User: The target is a DUF1488 domain-containing protein from Sphingomonadaceae: MAADKLEIDNASILDNPNERQVEFSGEVDAEELQFAVQYDVLEALSGDAPEEDDAVEMFNRFSDEIAEAGLAALARNPDQPLIVISENDLE

The starting design is a 91-residue minibinder: SPDEARIREYLTILEERYAATGNNTFKYARQHLEAYAKYRAKAGGSARFRAALEYIANVFSSFLNQLREEEPGDREIYDEMQRFMDALQAQ

This is the structural model for those sequences.
């Protein structure tokens, strides 16, 4: 079996402060999917809560960890139109 | 195409309003409309592709609703953009 890999589209990364998450597109197994990583995940990774205009920079610092969590989130909820990455996906 | 030209017109309006007011909600709306246009232009016809487009359109709509509260003087413009987005999603 081939290992899954999430290839983040760096041009797709957008902050959504109303939902307290950072949205992005990524490719898994030749399928383009839409993800969102919660601010709580960014805080867990960095040790600091995102502040205004910080969330995308935090995303970029931890993109490898977010990609791995995205695979876990996808496996947990494969049928959702938006794959939401929560702290539960940080193993 | 006429749809792409209309999207560019709306992106310009949102940018002008952001410059005039400093209200970040215009910036987030513009960014999501731009992401919608980029994602829509990619080759794809799957149910997941269409669901992801719908998600991005819904986020854009949520920022229009917020603008209706925060910047009510432009209500007719937000209504026009919403009608346009609804028409695109119905295609």
């Amino acid at each position: 079996m081939a290992a899954d890999k999430l290839e983040i589209d760096n041009a797709s990364i957008l902050d959504n402060p109303n939902e307290r998450q950072v949205e992005f597109s990524g490719e898994v197994d030749a399928e383009e999917l839409q993800f969102a990583v919660q601010y709580d995940v960014l805080e867990a990774l960095s040790g600091d809560a995102p502040e205004e205009d910080d969330a995308v920079e935090m995303f970029n610092r931890f993109s490898d960890e977010i990609a791995e969590a995205g695979l876990a989130a996808l496996a947990r909820n494969p049928d959702q139109p938006l794959i939401v990455i929560s702290e539960n996906d940080l193993e | 195409s006429p749809d792409e030209a209309r999207i560019r017109e709306y992106l310009t309006i949102l940018e002008e309003r952001y410059a005039a007011t400093g209200n970040n909600t215009f910036k987030y709306a513009r960014q999501h409309l731009e992401a919608y246009a980029k994602y829509r232009a990619k080759a794809g016809g799957s149910a997941r592709f269409r669901a992801a487009l719908e998600y991005i359109a819904n986020v854009f709509s949520s920022f229009l609703n917020q603008l209706r509260e925060e910047e009510p003087g432009d209500r007719e413009i937000y209504d026009e953009m919403q009608r346009f987005m609804d028409a695109l999603q119905a295609q």

Where do they meet?

Model: Binder helices 2 and 3 lie against target strands carrying L14, E23 and E31, and loops around N18 and P81. All structures and outcomes here are computed predictions, with no binding measurements behind them.

User: Does N to K at position 24 compromise recognition of the target?

Model: No, predicted recognition improves. On helix 2, N24 only grazes target E52, whereas lysine forms a salt bridge with target D53, probably suiting this acidic patch. Binder F63 also gains contact with target N18. The edit is kept.

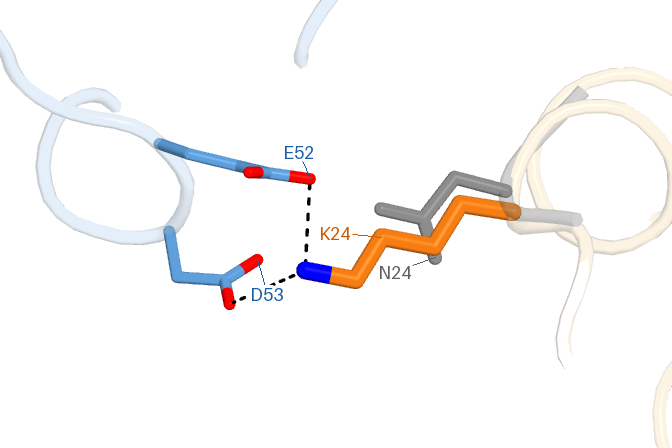
N to K at position 24 beside target E52 and D53, with the old side chain gray, the new orange and target residues blue. These views use one predicted model apiece and draw its polar contacts as dashes; the text follows the consensus of the predictions, so the two can differ.

User: With Q to V at position 31, is binding tightened or loosened?

Model: Loosened, the prediction suggests, relative to the best design so far. Q31 on helix 2 rests against target L14, while valine cannot be placed reliably. Its poor fit to helices may contribute. Q31 stays.

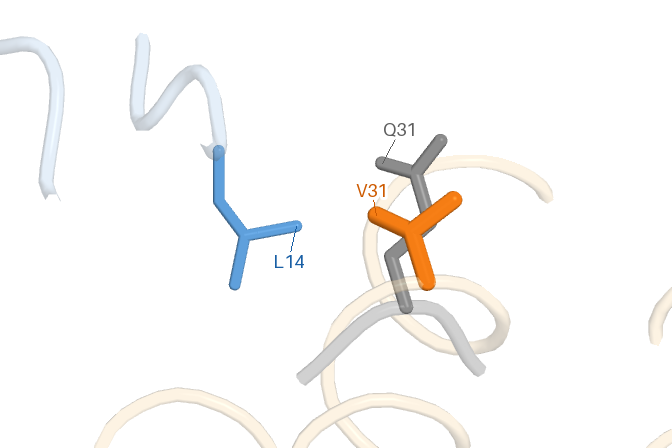
Q to V at position 31, with target L14.

User: Does H to Y at position 32 weaken or strengthen the association?

Model: Neither, as modelled. Both rings reach from helix 2 to touch target L14 and hydrogen-bond to target E23, so tyrosine seems to do the same job. Its extra packing against E23 brings no clear gain, and H32 stays.

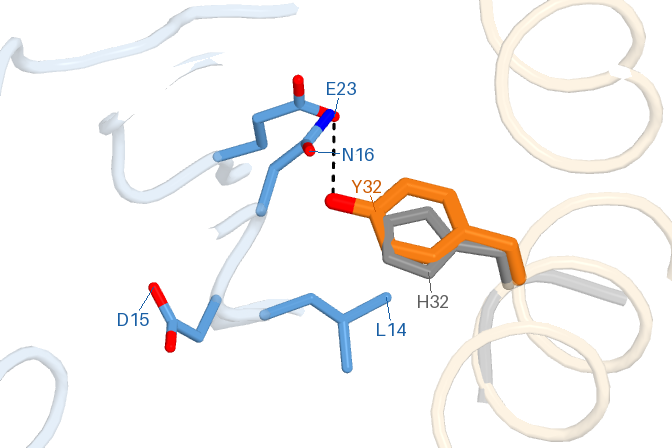
H to Y at position 32, with target L14, D15, N16 and E23.

User: Which way does K to F at position 38 shift affinity?

Model: Downward; affinity is expected to drop. K38 on helix 2 pairs with target D9 in the starting design but has no stable partner in the best design so far, and phenylalanine finds none. The cost may be indirect: binder K42, R48 and F63 lose contacts, although Y39 gains one. K38 stays.

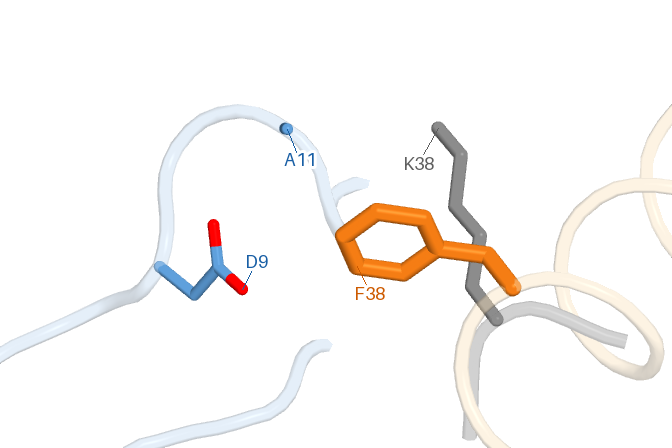
K to F at position 38, with target D9 and A11.

User: Does Q to F at position 31 compromise recognition?

Model: Yes, predicted recognition suffers. Phenylalanine lies against target L14 just as glutamine does, so the contacts leave the loss unexplained. Q31 is retained over both hydrophobic replacements.

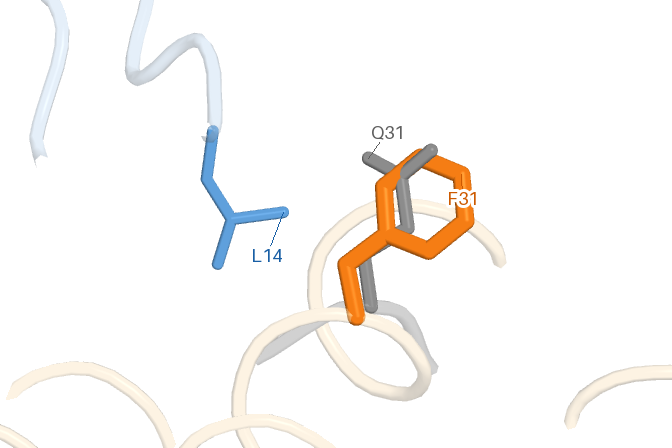
Q to F at position 31, with target L14.

User: With F to V at position 63, is binding tightened or loosened?

Model: Greatly loosened, by prediction. F63 on helix 3 packs against target N16 and N18, while valine's placement is uncertain. The small side chain probably cannot cover the surface that the ring does. F63 stays.

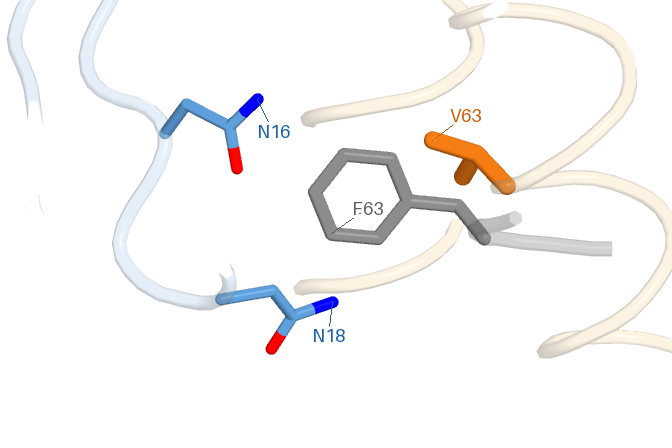
F to V at position 63, with target N16 and N18.

User: Does Y to R at position 28 weaken or strengthen the association?

Model: It weakens the modelled association. Arginine keeps this helix 2 position's contact with target P17 and adds salt bridges to target D15 and D53. However, binder K42 loses its packing against target E32, and binder Y55 its hydrogen bond to target Q21. An aromatic ring may also suit proline better. Y28 stays.

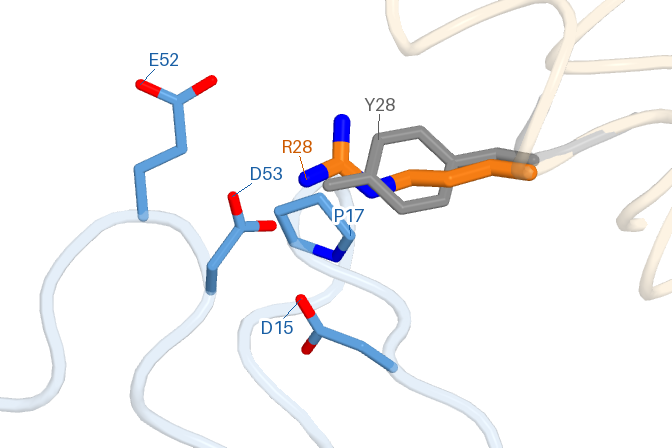
Y to R at position 28, with target D15, P17, E52 and D53.

User: Predict how R to S at position 48 shifts affinity.

Model: Downward; computed affinity falls. From helix 3, R48 forms a salt bridge with target E31, leans on L33 and hydrogen-bonds to the backbone of P78 and Q80. Serine instead contacts target E32, bonding to its backbone, and binder Y39 and F49 gain contacts. These apparently cannot replace arginine's network, so R48 stays.

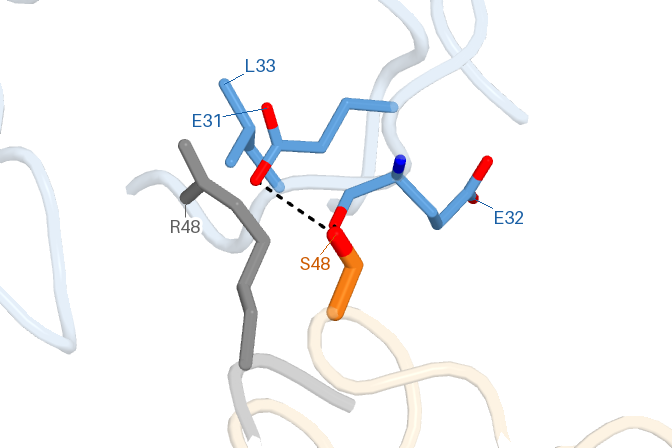
R to S at position 48, with the old binder laid onto the new pose beside target E31, E32 and L33.

User: Does R to L at position 48 compromise recognition?

Model: Yes, in the prediction it does. Leucine only brushes target E31, L33, Q80 and P81. It can supply neither arginine's salt bridge nor its hydrogen bonds, which likely explains the loss. The edit is dropped.

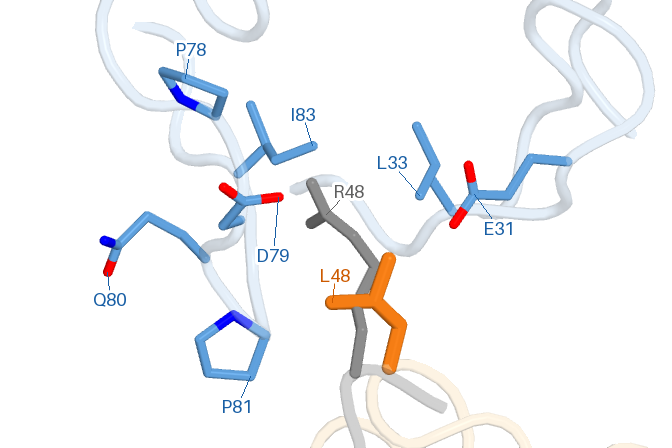
R to L at position 48, with target E31, L33, P78 to P81 and I83.

User: With H to E at position 32, is binding tightened or loosened?

Model: Loosened, as computed. Glutamate still touches target L14 but replaces the hydrogen bond to target E23 with a nearby like charge. Repulsion is a plausible cause, and both histidine and tyrosine can donate the missing bond. H32 stays.

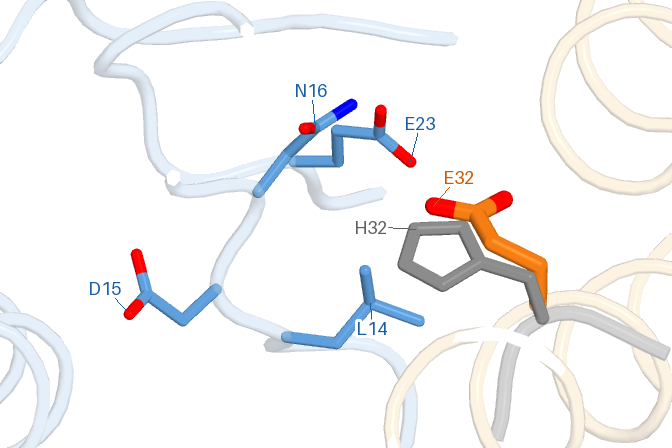
H to E at position 32, with target L14, D15, N16 and E23.

User: Does R to M at position 48 weaken or strengthen the association?

Model: It is predicted to weaken it. Methionine is long and flexible, yet merely skims target E32, L33, Q80 and P81. As with serine and leucine, arginine's charge and bonds to the target loop seem to be missed. R48 remains.

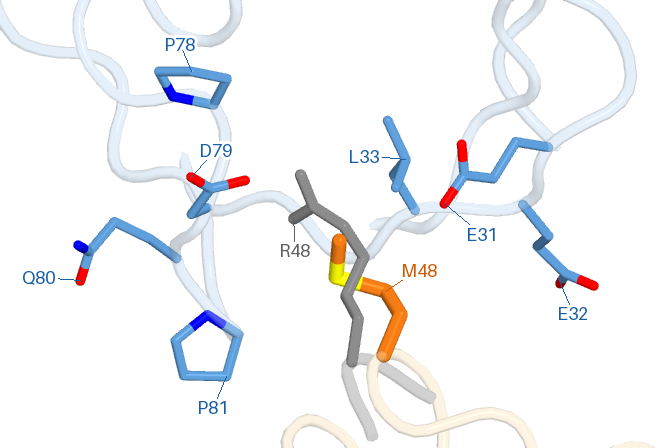
R to M at position 48, with target E31 to L33 and P78 to P81.

User: In which direction does Q to N at position 66 move affinity?

Model: Sharply upward, by prediction. Both amides hydrogen-bond from helix 3 to target N18. With asparagine, binder S62 also bonds to that residue, and binder F63 gains packing against target P17. The shorter side chain may let the helix settle closer to this loop. The edit is kept alongside K24.

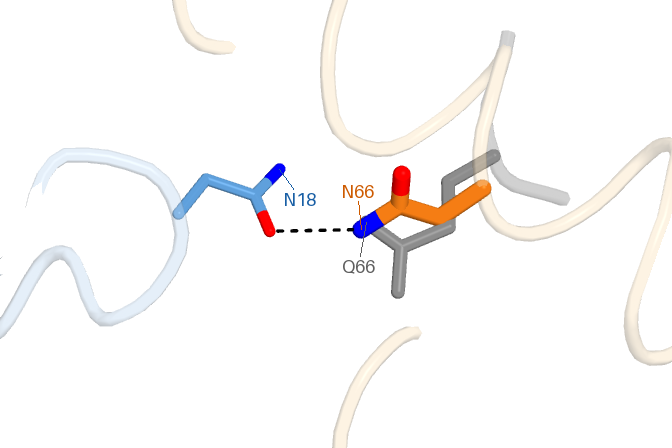
Q to N at position 66, with target N18.

User: Does A to G at position 51 compromise recognition?

Model: No, modelled recognition improves. A51 on helix 3 sits against target P81, which glycine hardly reaches. Binder Y55 gains a hydrogen bond to target N16, while binder K42 loses packing against target E32. Removing the methyl may let the helix seat differently, outweighing glycine's usual cost to helix stability. G51 is carried forward.

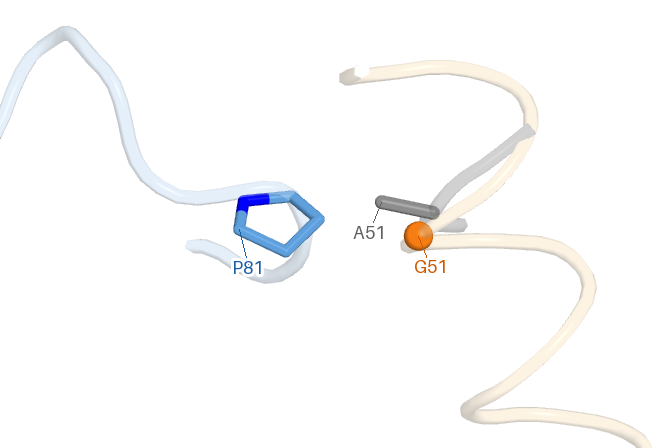
A to G at position 51, with target P81.

User: With I to K at position 56, is binding tightened or loosened?

Model: Tightened, the prediction suggests. I56 on helix 3 has no consistent target contact, while lysine lies along target Q34 and hydrogen-bonds to it, probably helped by its reach and polar tip. Binder H32 also trades its bond to target E23 for one to the D15 backbone and packs against N16. K56 is kept.

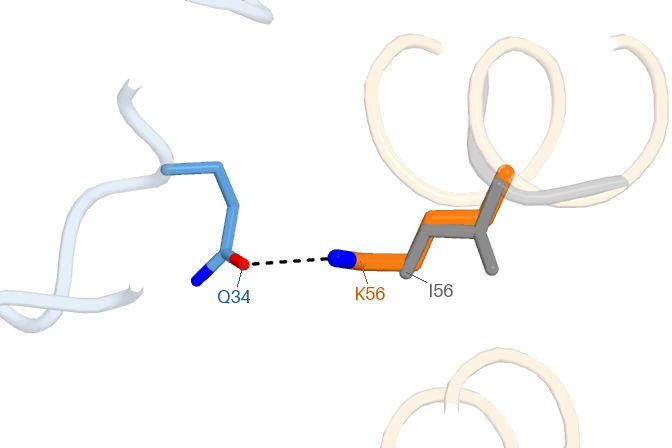
I to K at position 56, with target Q34.

User: Does N to T at position 66 weaken or strengthen the association?

Model: Neither, as modelled against the best design so far. Threonine preserves the hydrogen bond to target N18, though binder Y55 loses its bond to target N16. Either short polar side chain seems to serve, and N66 stays.

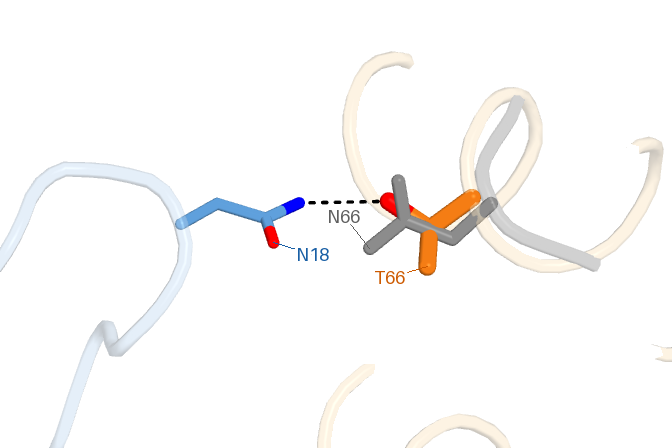
N to T at position 66, with target N18.

User: Predict how Y to H at position 55 shifts affinity.

Model: Neither way; expected affinity is about the same. Y55 on helix 3 hydrogen-bonds to target N16, Q21 and E23 and packs against E23 and L82. Histidine retains the packing and the E23 bond, suggesting that those matter most. Y55 stays.

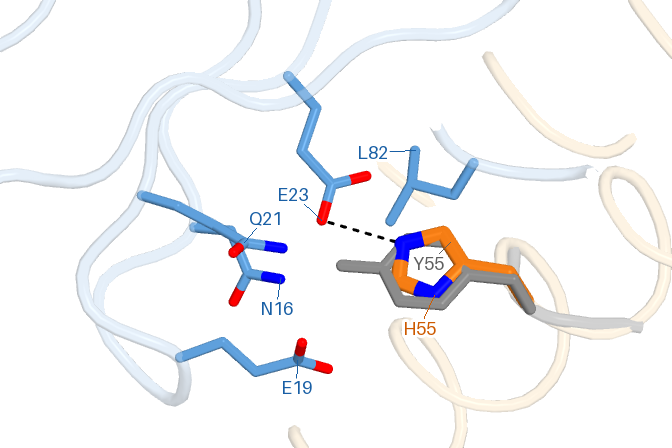
Y to H at position 55, with target N16, E19, Q21, E23 and L82.

User: Which design is best overall?

Model: The one combining K24, G51, K56 and N66, which has a confidently modelled interface and is predicted to be far better than the start: SPDEARIREYLTILEERYAATGNKTFKYARQHLEAYAKYRAKAGGSARFRGALEYKANVFSSFLNNLREEEPGDREIYDEMQRFMDALQAQ

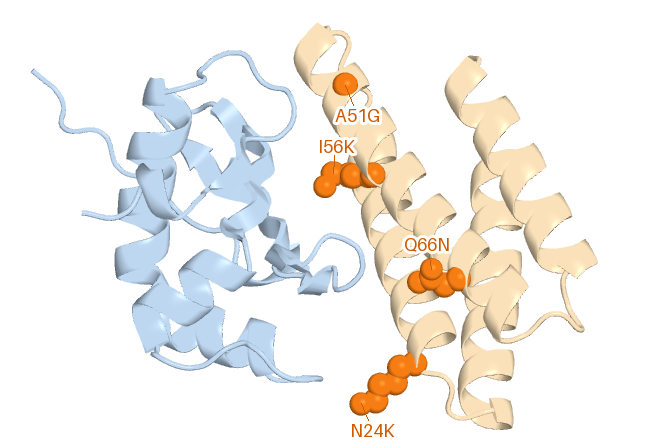
The whole final complex, with the target pale blue, the binder pale orange and side chains that differ from the start as orange spheres.

User: What does this target want from a binder?

Model: The predictions favor well-placed positive charges: K24 for target D53, and R48 for target E31 and the backbone of P78 and Q80. Around target P17 and N18, they favor aromatic rings at binder positions 28 and 63, with a short hydrogen-bonding residue, asparagine or threonine, at 66.

Elsewhere on the binder, they favor glutamine at 31 against target L14, histidine or tyrosine at 32 and 55, glycine at 51 facing target P81, and lysine at 56 reaching target Q34. They disfavor an acid beside target E23, uncharged replacements for R48, valine at 63, and the hydrophobic residues tried at 31 and 38. Trading the ring at 28 for arginine is also best avoided, despite the added salt bridges.